# Design review: a minibinder against UPF0235 protein Bresu_0148

The target is the UPF0235 protein Bresu_0148 from Pseudomonadota.

Target sequence: MARLPVRLTPGASTDRIDGWDADPEGRPVLKVRVRARPVEGEANAALILLLAKALGVPRSTVSLARGGQSRLKMIEVEGLDDAGLRARLTDL

Starting binder sequence: DNNYYYFAEQIFDRKKGIGTLKLYLVKNGKTTLIQEYKEKFKAKNKKGELPERFEVKFSKGEDIDDVIEKALDYFDKIIEELENQ

Modelled complex:
Amino acid sequence: MARLPVRLTPGASTDRIDGWDADPEGRPVLKVRVRARPVEGEANAALILLLAKALGVPRSTVSLARGGQSRLKMIEVEGLDDAGLRARLTDL
Amino acid sequence: DNNYYYFAEQIFDRKKGIGTLKLYLVKNGKTTLIQEYKEKFKAKNKKGELPERFEVKFSKGEDIDDVIEKALDYFDKIIEELENQ
């Protein structure tokens, strides 16, 4: 199971994976934008769908492990290790 | 054309632990709320303070996605400061 830290921007004009940045502790975080509003949890669903499509994995293997009200989310992906996850994202 | 601008109103309620970012478009003499963001935080100092308010005005004609990113970065920075002060 691979873990993917994401910084999510909801309410954007498009759904897009923007690339890598750093969290406040300097650790890698993937910037992602979605059109979905932050209210009502729709942004999290849009994030999961976008990531599953981009990674080429079934949606059911992608879940939100942690992220509450924060824009910083932790995504878990079944059936990949961390190296496999990074390899699929490097070619974006 | 570039005859518009955005501004952000940021409101932080230390007692409730709620930050609110409202993004407005100003065009043709009208101000329209276009997006609202809310985030919970744990303020370090919660004593009897009224909500704090900050405003940020963006450049004329600046792209909406750049504005959103900058506004949320300011918002997150203020929340971090409130959680540590």
């Amino acid at each position: 199971m691979a873990r993917l830290p994401v910084r999510l921007t909801p309410g954007a004009s498009t759904d897009r994976i923007d690339g890598w940045d750093a969290d406040p502790e300097g650790r890698p975080v993937l910037k992602v934008r979605v059109r979905a509003r932050p209210v009502e949890g729709e942004a999290n669903a849009a994030l999961i769908l976008l990531l599953a499509k981009a990674l080429g994995v079934p949606r059911s293997t992608v879940s939100l492990a942690r992220g509450g009200q924060s824009r910083l989310k932790m995504i878990e992906v079944e059936g990949l290790d961390d190296a496999g996850l990074r390899a699929r994202l490097t070619d974006l | 054309d570039n005859n518009y601008y955005y501004f952000a109103e940021q409101i932080f309620d230390r007692k409730k632990g709620i930050g609110t970012l409202k993004l407005y478009l100003v065009k043709n003499g009208k101000t329209t709320l276009i997006q609202e963001y809310k985030e919970k935080f744990k303020a370090k100092n919660k004593k009897g303070e009224l909500p704090e308010r900050f405003e940020v005005k963006f450049s004329k004609g600046e792209d909406i996605d750049d504005v959103i990113e900058k506004a949320l970065d300011y918002f997150d920075k203020i929340i971090e400061e409130l959680e540590n002060q």

All structures and binding changes described here are computed predictions, not laboratory measurements.

## Round 1: L72->R

The starting binder is the first template, and its helix residue L72 rests against target R71. Scoring L72->R suggests much poorer binding to the target. The variant has no reliable pose, but placing a positive charge beside a target arginine is a plausible cause.

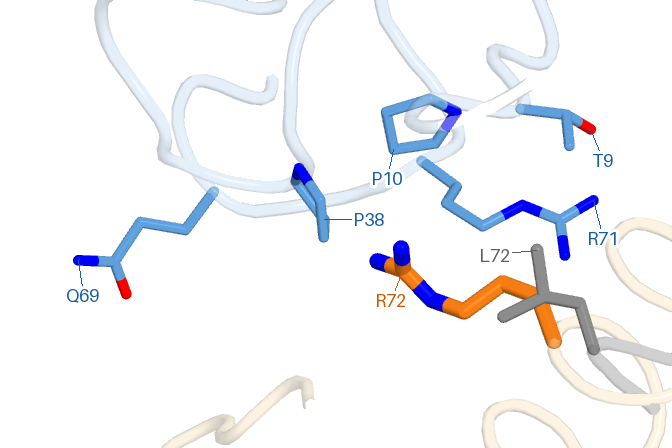
L72->R with target T9, P10, P38, Q69 and R71, showing the old side chain in gray, the new one in orange and target residues in blue. The close-ups each come from a single predicted structure, whose polar contacts are dashed; the text goes by what most predictions agree on, which may be fewer bonds.

## Round 2: L72->S

L72->S replaces the leucine lying against target R71 with a small polar residue. For the binder in complex with the target, this is predicted to be a strongly affinity-reducing change. The placement is again uncertain. Serine adds no charge, so losing the leucine's nonpolar surface may be damaging in itself.

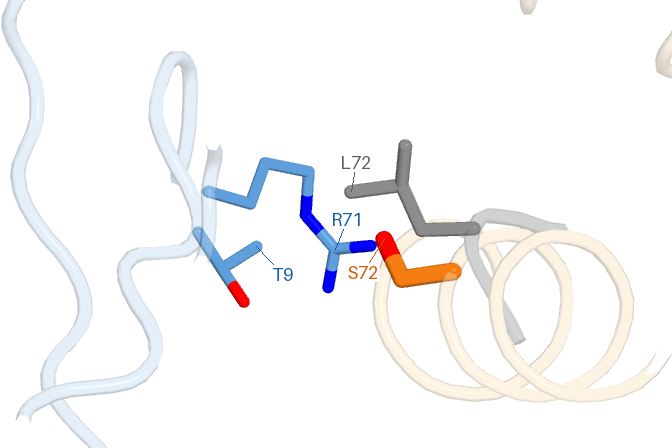
L72->S beside target T9 and R71.

## Round 3: I68->V

Binder I68, a helical turn from L72, only grazes target T9, G11 and A12. I68->V within the binding region is predicted to heavily disfavor binding. No dependable complex emerges. Valine is just one carbon smaller, which hints that the fit here matters more than the light contacts imply.

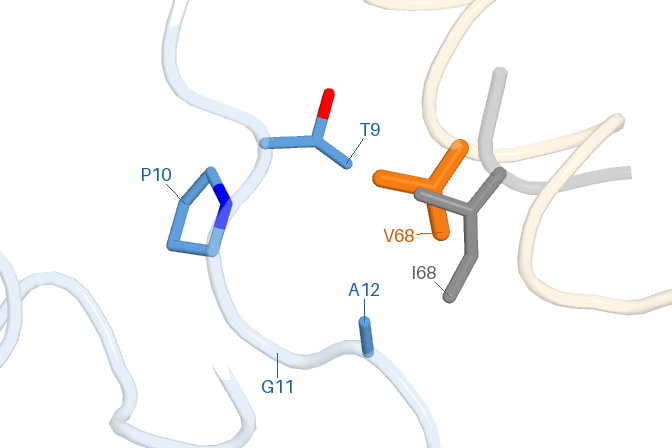
I68->V with target T9, P10, G11 and A12.

## Round 4: Y37->I

On the binder's third strand, Y37 hydrogen-bonds to the backbone of target P10 and lies against target P10 and P38. The predicted call on Y37->I is much worse. The model cannot place this variant with confidence. Isoleucine has neither a hydroxyl for the bond nor an aromatic face for the prolines, and either loss could be responsible.

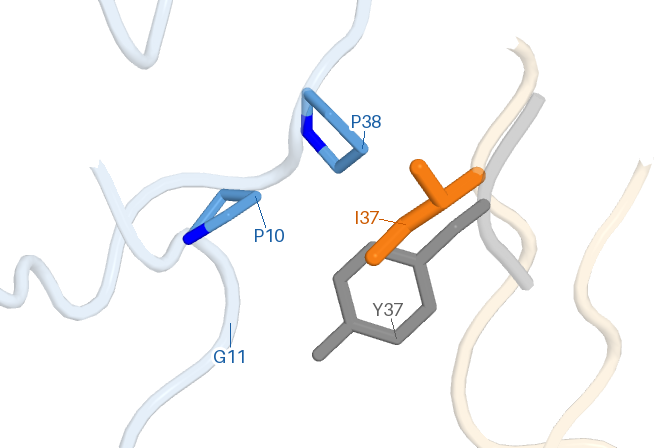
Y37->I with target P10, G11 and P38.

## Round 5: I68->V + L72->W

Two binder helix residues change together: I68, which brushes target T9, G11 and A12, and L72, which meets target R71. Scoring I68->V + L72->W suggests poorer binding. The drop is smaller than with I68->V alone, so tryptophan may restore some packing, though there is no trustworthy pose to support that reading.

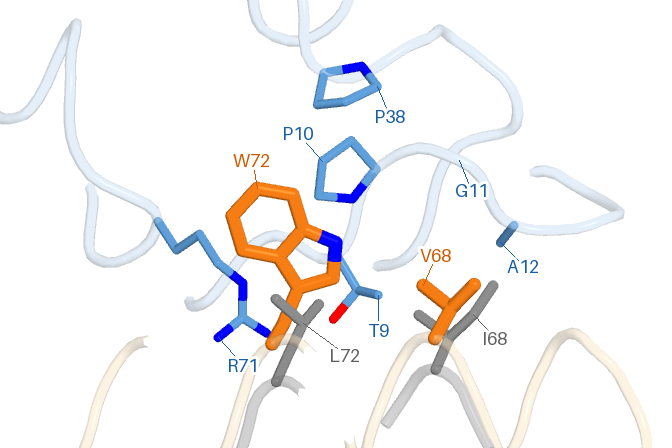
I68->V + L72->W with target T9, P10, G11, A12, P38 and R71.

## Round 6: I68->H

I68->H puts a polar ring where the binder's isoleucine skims target T9, G11 and A12. In the modelled complex, this is a sharply affinity-reducing change. The binder finds no convincing position. Histidine may have the wrong shape for this spot, or it may bury polar atoms without giving them partners.

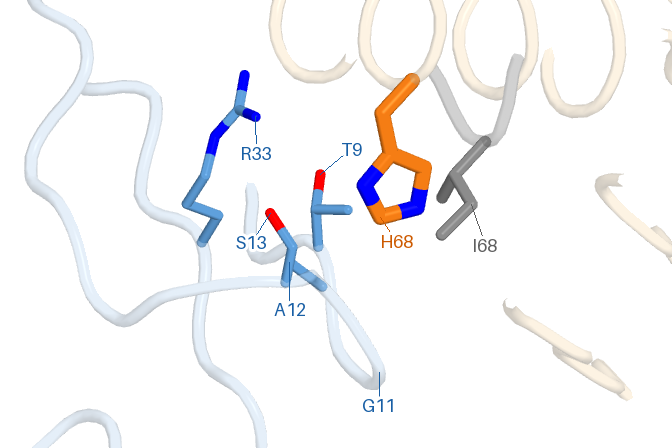
I68->H with target T9, G11, A12, S13 and R33.

## Round 7: E36->I + E80->L

Binder E36, on the third strand, has only a glancing contact with target P38, and E80 on the helix has no consistent partner. Together, E36->I + E80->L are predicted to favor binding, and the variant becomes the template.

Binder I36 still only grazes target P38, while L80 now sits against target P24. Elsewhere, binder E39 gains a hydrogen bond to the backbone of target R71, binder K40 gains one to target Q69, and binder D73 loses its salt bridge to target R71. The added nonpolar contact may help, as may removing two negative charges, but neither mutation can be credited alone.

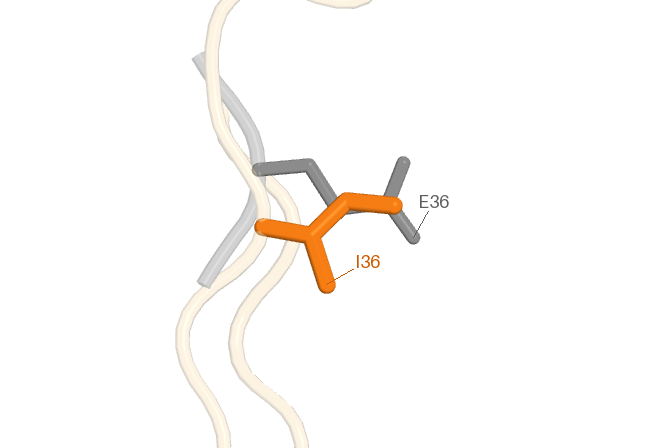
E36->I, with no target residue close enough to be drawn.

## Round 8: I68->Y

In the new template, I68 remains in light contact with target T9, G11 and A12. For I68->Y, the computed call is much worse. No reliable arrangement is found. A likely explanation is that the large, rigid ring cannot be accommodated so near the target backbone.

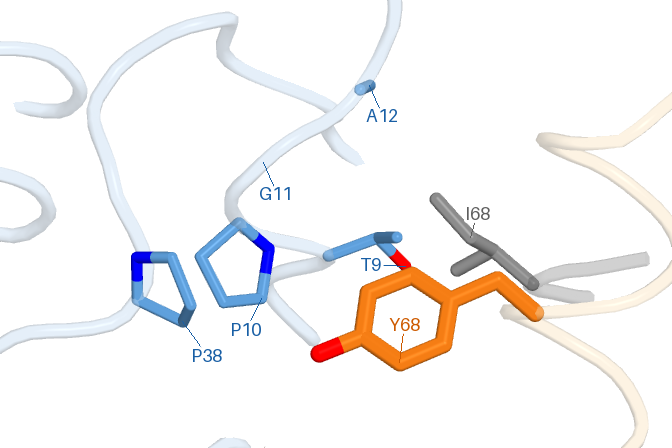
I68->Y with target T9, P10, G11, A12 and P38.

## Round 9: Q35->F + L80->M

Binder Q35, on the third strand, leans on target P38, and binder L80 on target P24. Scoring Q35->F + L80->M suggests far poorer binding. The pose is too uncertain to read. Exchanging an amide for an aromatic ring is the more drastic chemical step, but this round does not separate the two mutations.

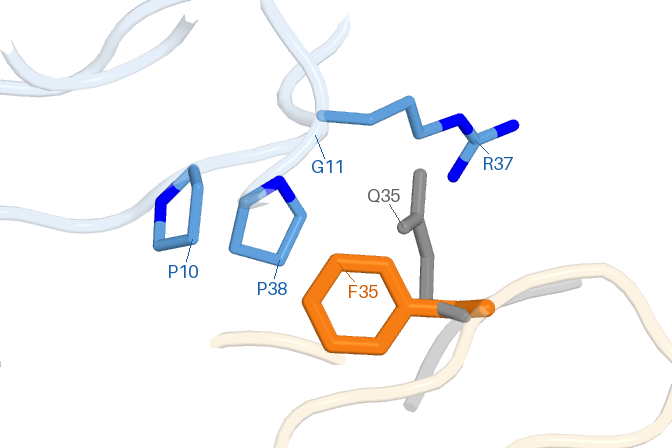
Q35->F with target P10, G11, R37 and P38.

## Round 10: I68->L

I68->L keeps the size of the binder side chain that brushes target T9, G11 and A12 but moves its branch point. For the complex, this is expected to be an affinity-reducing change.

L68 lightly touches the same residues and target P10. Binder Y37 trades its hydrogen bond to the backbone of target P10 for one to the backbone of target R71, and also rests against that arginine. Binder E39 and K40 lose their hydrogen bonds to target R71 and Q69, respectively. Isoleucine's particular shape seems to help keep the binder's strand aligned on the target.

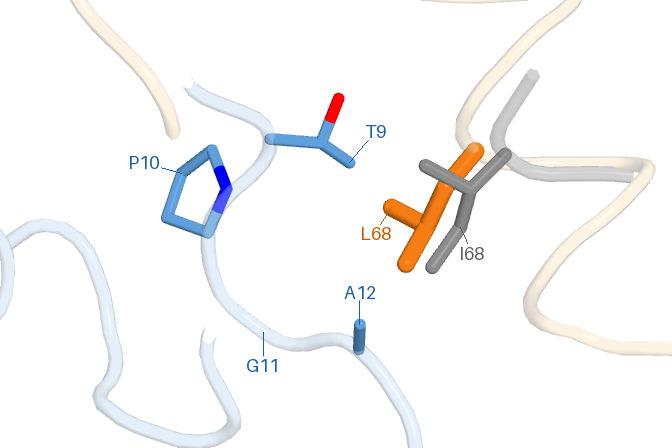
I68->L with target T9, P10, G11 and A12.

## Round 11: L72->Y

L72->Y brings an aromatic ring to the binder helix where leucine meets target R71. Within the binding region, this mutation is predicted to disfavor binding.

Y72 contacts both target P10 and R71. Binder Y37 loses its hydrogen bond and packing with target P10 and moves against target R71, whose backbone no longer bonds to binder E39. The new ring appears to displace Y37 from the proline, gaining one contact at the cost of a more useful one.

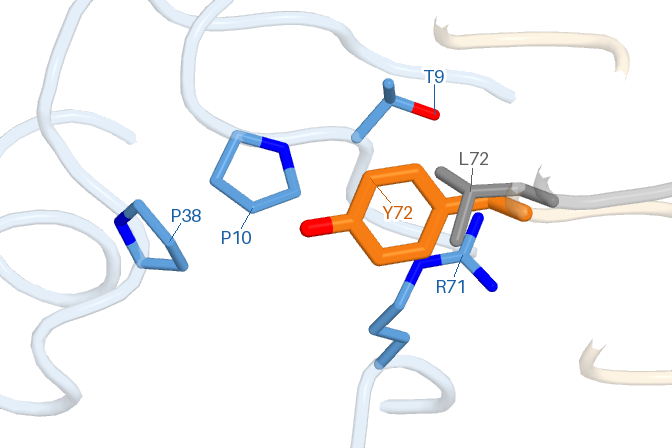
L72->Y with target T9, P10, P38 and R71.

## Round 12: Y37->L + E39->N

Binder Y37 bonds to the backbone of target P10 and covers target P10 and P38. Binder E39 engages target R71 through packing, a salt bridge and a hydrogen bond to its backbone. The predicted call on Y37->L + E39->N is much worse. There is no dependable pose. The result resembles round 4, which also removes the tyrosine, although E39->N may contribute.

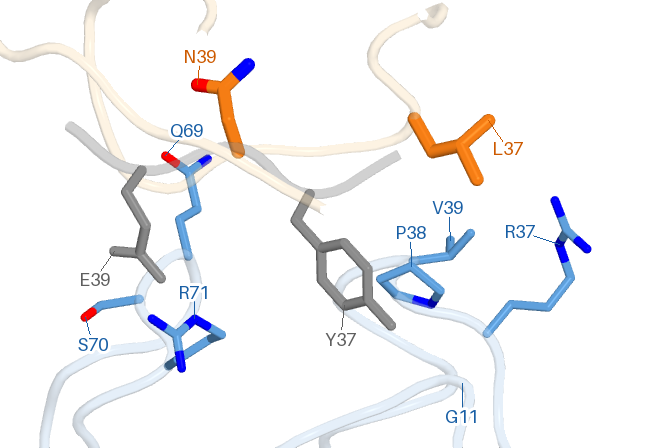
Y37->L + E39->N laid onto the earlier design's pose, with target G11, R37, P38, V39, Q69, S70 and R71.

## Round 13: L80->W

L80->W enlarges the binder helix residue that rests on target P24. Scoring it suggests essentially unchanged binding, and the template keeps leucine. W80 lies against the same proline, so the site probably has room for extra bulk without rewarding it.

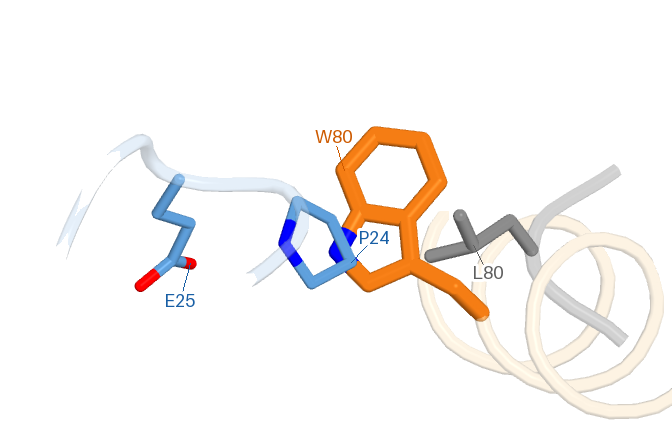
L80->W beside target P24 and E25.

## Round 14: E39->R

E39->R reverses the charge of the binder strand residue that lies against target R71, pairs with its charge and bonds to its backbone. In complex with the target, the variant is predicted to be affinity-enhancing, and it becomes the template.

R39 itself makes no lasting target contact. Binder D73 regains its salt bridge to target R71 and binder D65 settles against target R33, while binder K40 loses its bond to target Q69. Possibly the glutamate draws target R71 away from the helix, and replacing it frees that arginine for a better pairing.

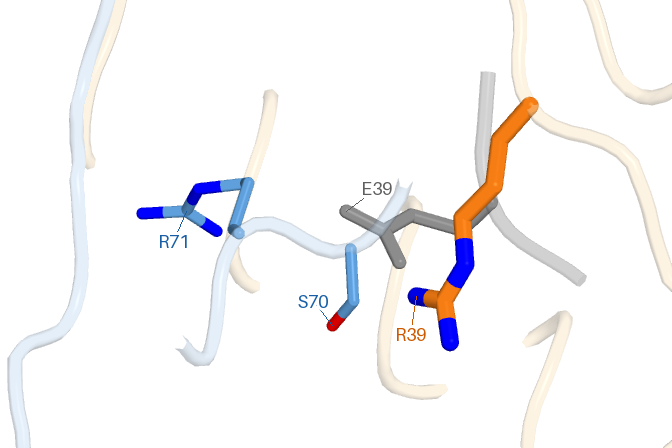
E39->R with target S70 and R71.

## Round 15: I64->Y

Binder I64, near the start of the helix, only just reaches target S13. I64->Y in this part of the binding region is predicted to favor binding, and it joins the template.

Y64 hydrogen-bonds to the backbone of target G11 and lies over target A12. Binder Q35 also bonds to that glycine's backbone, and binder I68 now packs firmly against target T9 and A12. Glycine and alanine leave a loop's backbone accessible, which likely suits a residue offering both a flat ring and a hydroxyl.

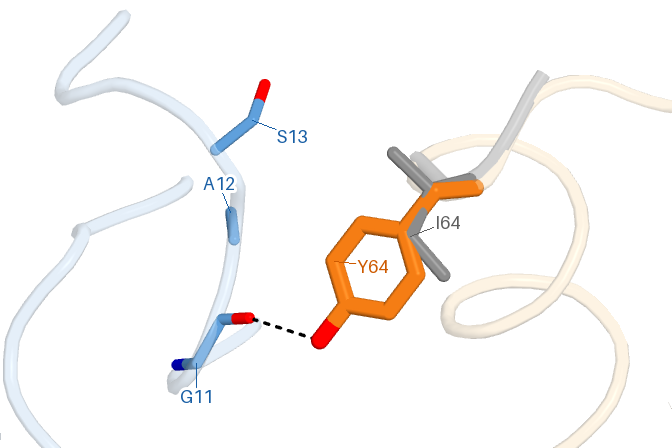
I64->Y with target G11, A12 and S13.

## Round 16: Q35->I

In this template, Q35 bonds to the backbone of target G11 and touches target P38. For Q35->I, the computed call is much worse.

I35 keeps the proline contact, but its side chain cannot form the bond. Binder Y37 leaves target P10 for the backbone of target Q69, binder I68 loses its packing against target T9, and the backbone of binder L72 gains a bond to target R71. The amide seems to help hold the interface in register, which nonpolar packing alone does not achieve.

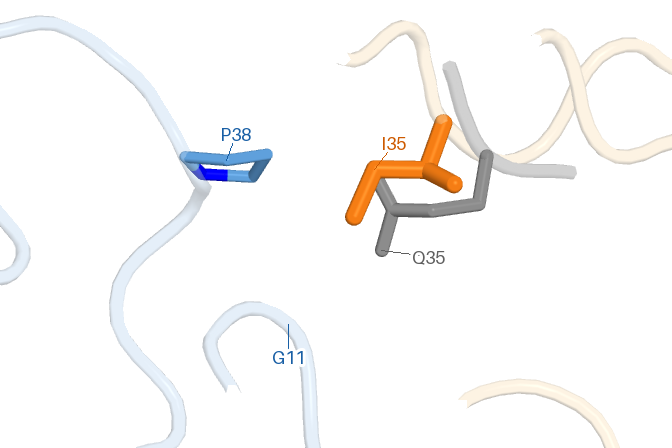
Q35->I beside target G11 and P38.

## Round 17: K40->L

Binder K40, on the third strand, makes marginal contact with target Q69. Scoring K40->L suggests about the same binding, so the template retains lysine. L40 rests against target Q69, while binder E69 exchanges its salt bridge with target K31 for one with target R71 and a hydrogen bond to target T9. These gains and losses may simply cancel.

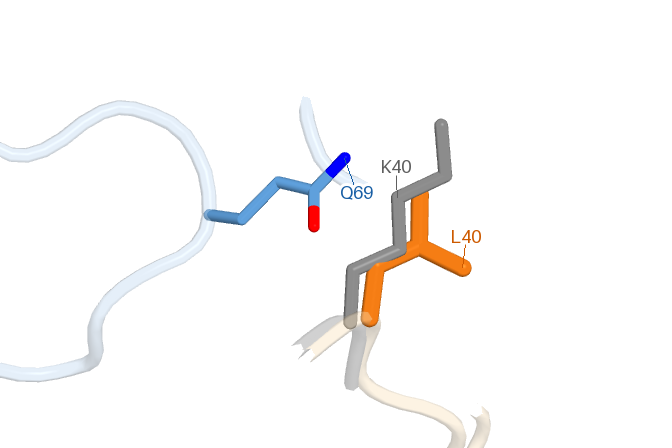
K40->L beside target Q69.

## Round 18: K40->L + E69->Q

This pair alters binder K40, which grazes target Q69, and binder E69, which forms a salt bridge with target K31. For the modelled complex, K40->L + E69->Q is a strongly affinity-reducing change.

The binder shifts position. Its new glutamine only brushes target T9, D18, K31 and R33, its L40 has no stable partner, and its Q35 lets go of target G11 and P38. Since K40->L alone is neutral, the missing charge at binder position 69 is the likely cause.

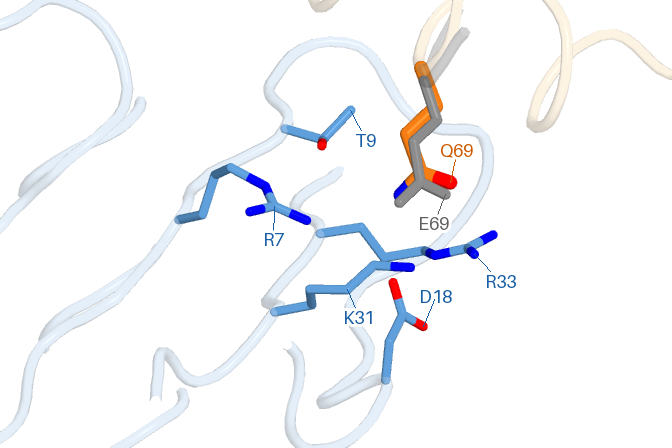
E69->Q with target R7, T9, D18, K31 and R33.

## Round 19: L33->K

Binder L33 sits on the third strand without a regular target contact. L33->K is predicted to strongly disfavor binding.

K33 has no regular contact either, yet binder Q35 loses its hold on target G11 and P38, and binder Y37 loses its bond to the backbone of target P10. Direct contacts do not explain this. The leucine may support the strand from within the binder in a way that a charged lysine cannot.

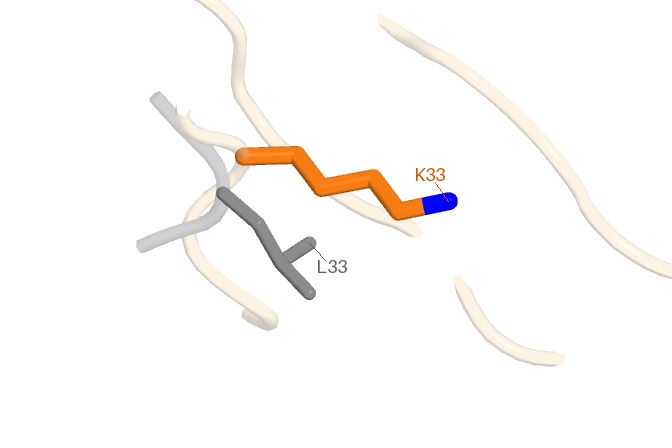
L33->K with the old binder laid onto the new pose and no target residue near enough to be drawn.

## The resulting design

The best design is the template from round 15, carrying E36->I + E39->R + I64->Y + E80->L. Its predicted binding is far better than that of the starting binder, and its interface is modelled with confidence.

Final binder sequence: DNNYYYFAEQIFDRKKGIGTLKLYLVKNGKTTLIQIYKRKFKAKNKKGELPERFEVKFSKGEDYDDVIEKALDYFDKIILELENQ

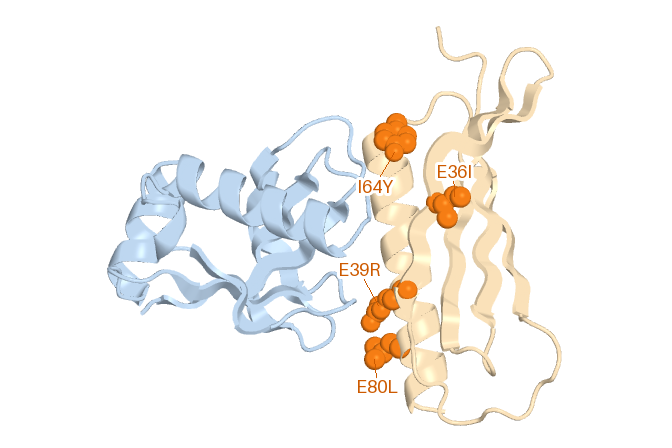
The whole final complex, with the target in pale blue, the binder in pale orange and the side chains that differ from the start as orange spheres.

## What this target wants from a binder

The predictions favor a binder that hydrogen-bonds to the target backbone from P10 to S13. Binder Q35 and Y64 address target G11, binder Y37 addresses target P10, and binder D65 addresses target S13. This calls for side chains with polar tips, and the tyrosines also supply rings to cover target P10, P38 and A12. At binder position 68, isoleucine is preferred over valine, leucine, histidine and tyrosine.

They also favor acidic helix residues facing the target's basic ones: binder D65 with target R33, binder E69 with target K31, and binder D73 and D76 with target R71. Of these acids, only E69 is probed by mutation. Leucine is the best residue tried at binder position 72, against target R71, and arginine is preferred to glutamate at binder position 39. Binder I36 and L80 are supported as a pair, while leucine at 40 and tryptophan at 80 are tolerated without gain.

The predictions argue against nonpolar replacements for binder Q35 or Y37, reshaping I68, putting arginine, serine or tyrosine at 72, neutralizing E69, and placing lysine at 33, even though that position has no steady contact with the target.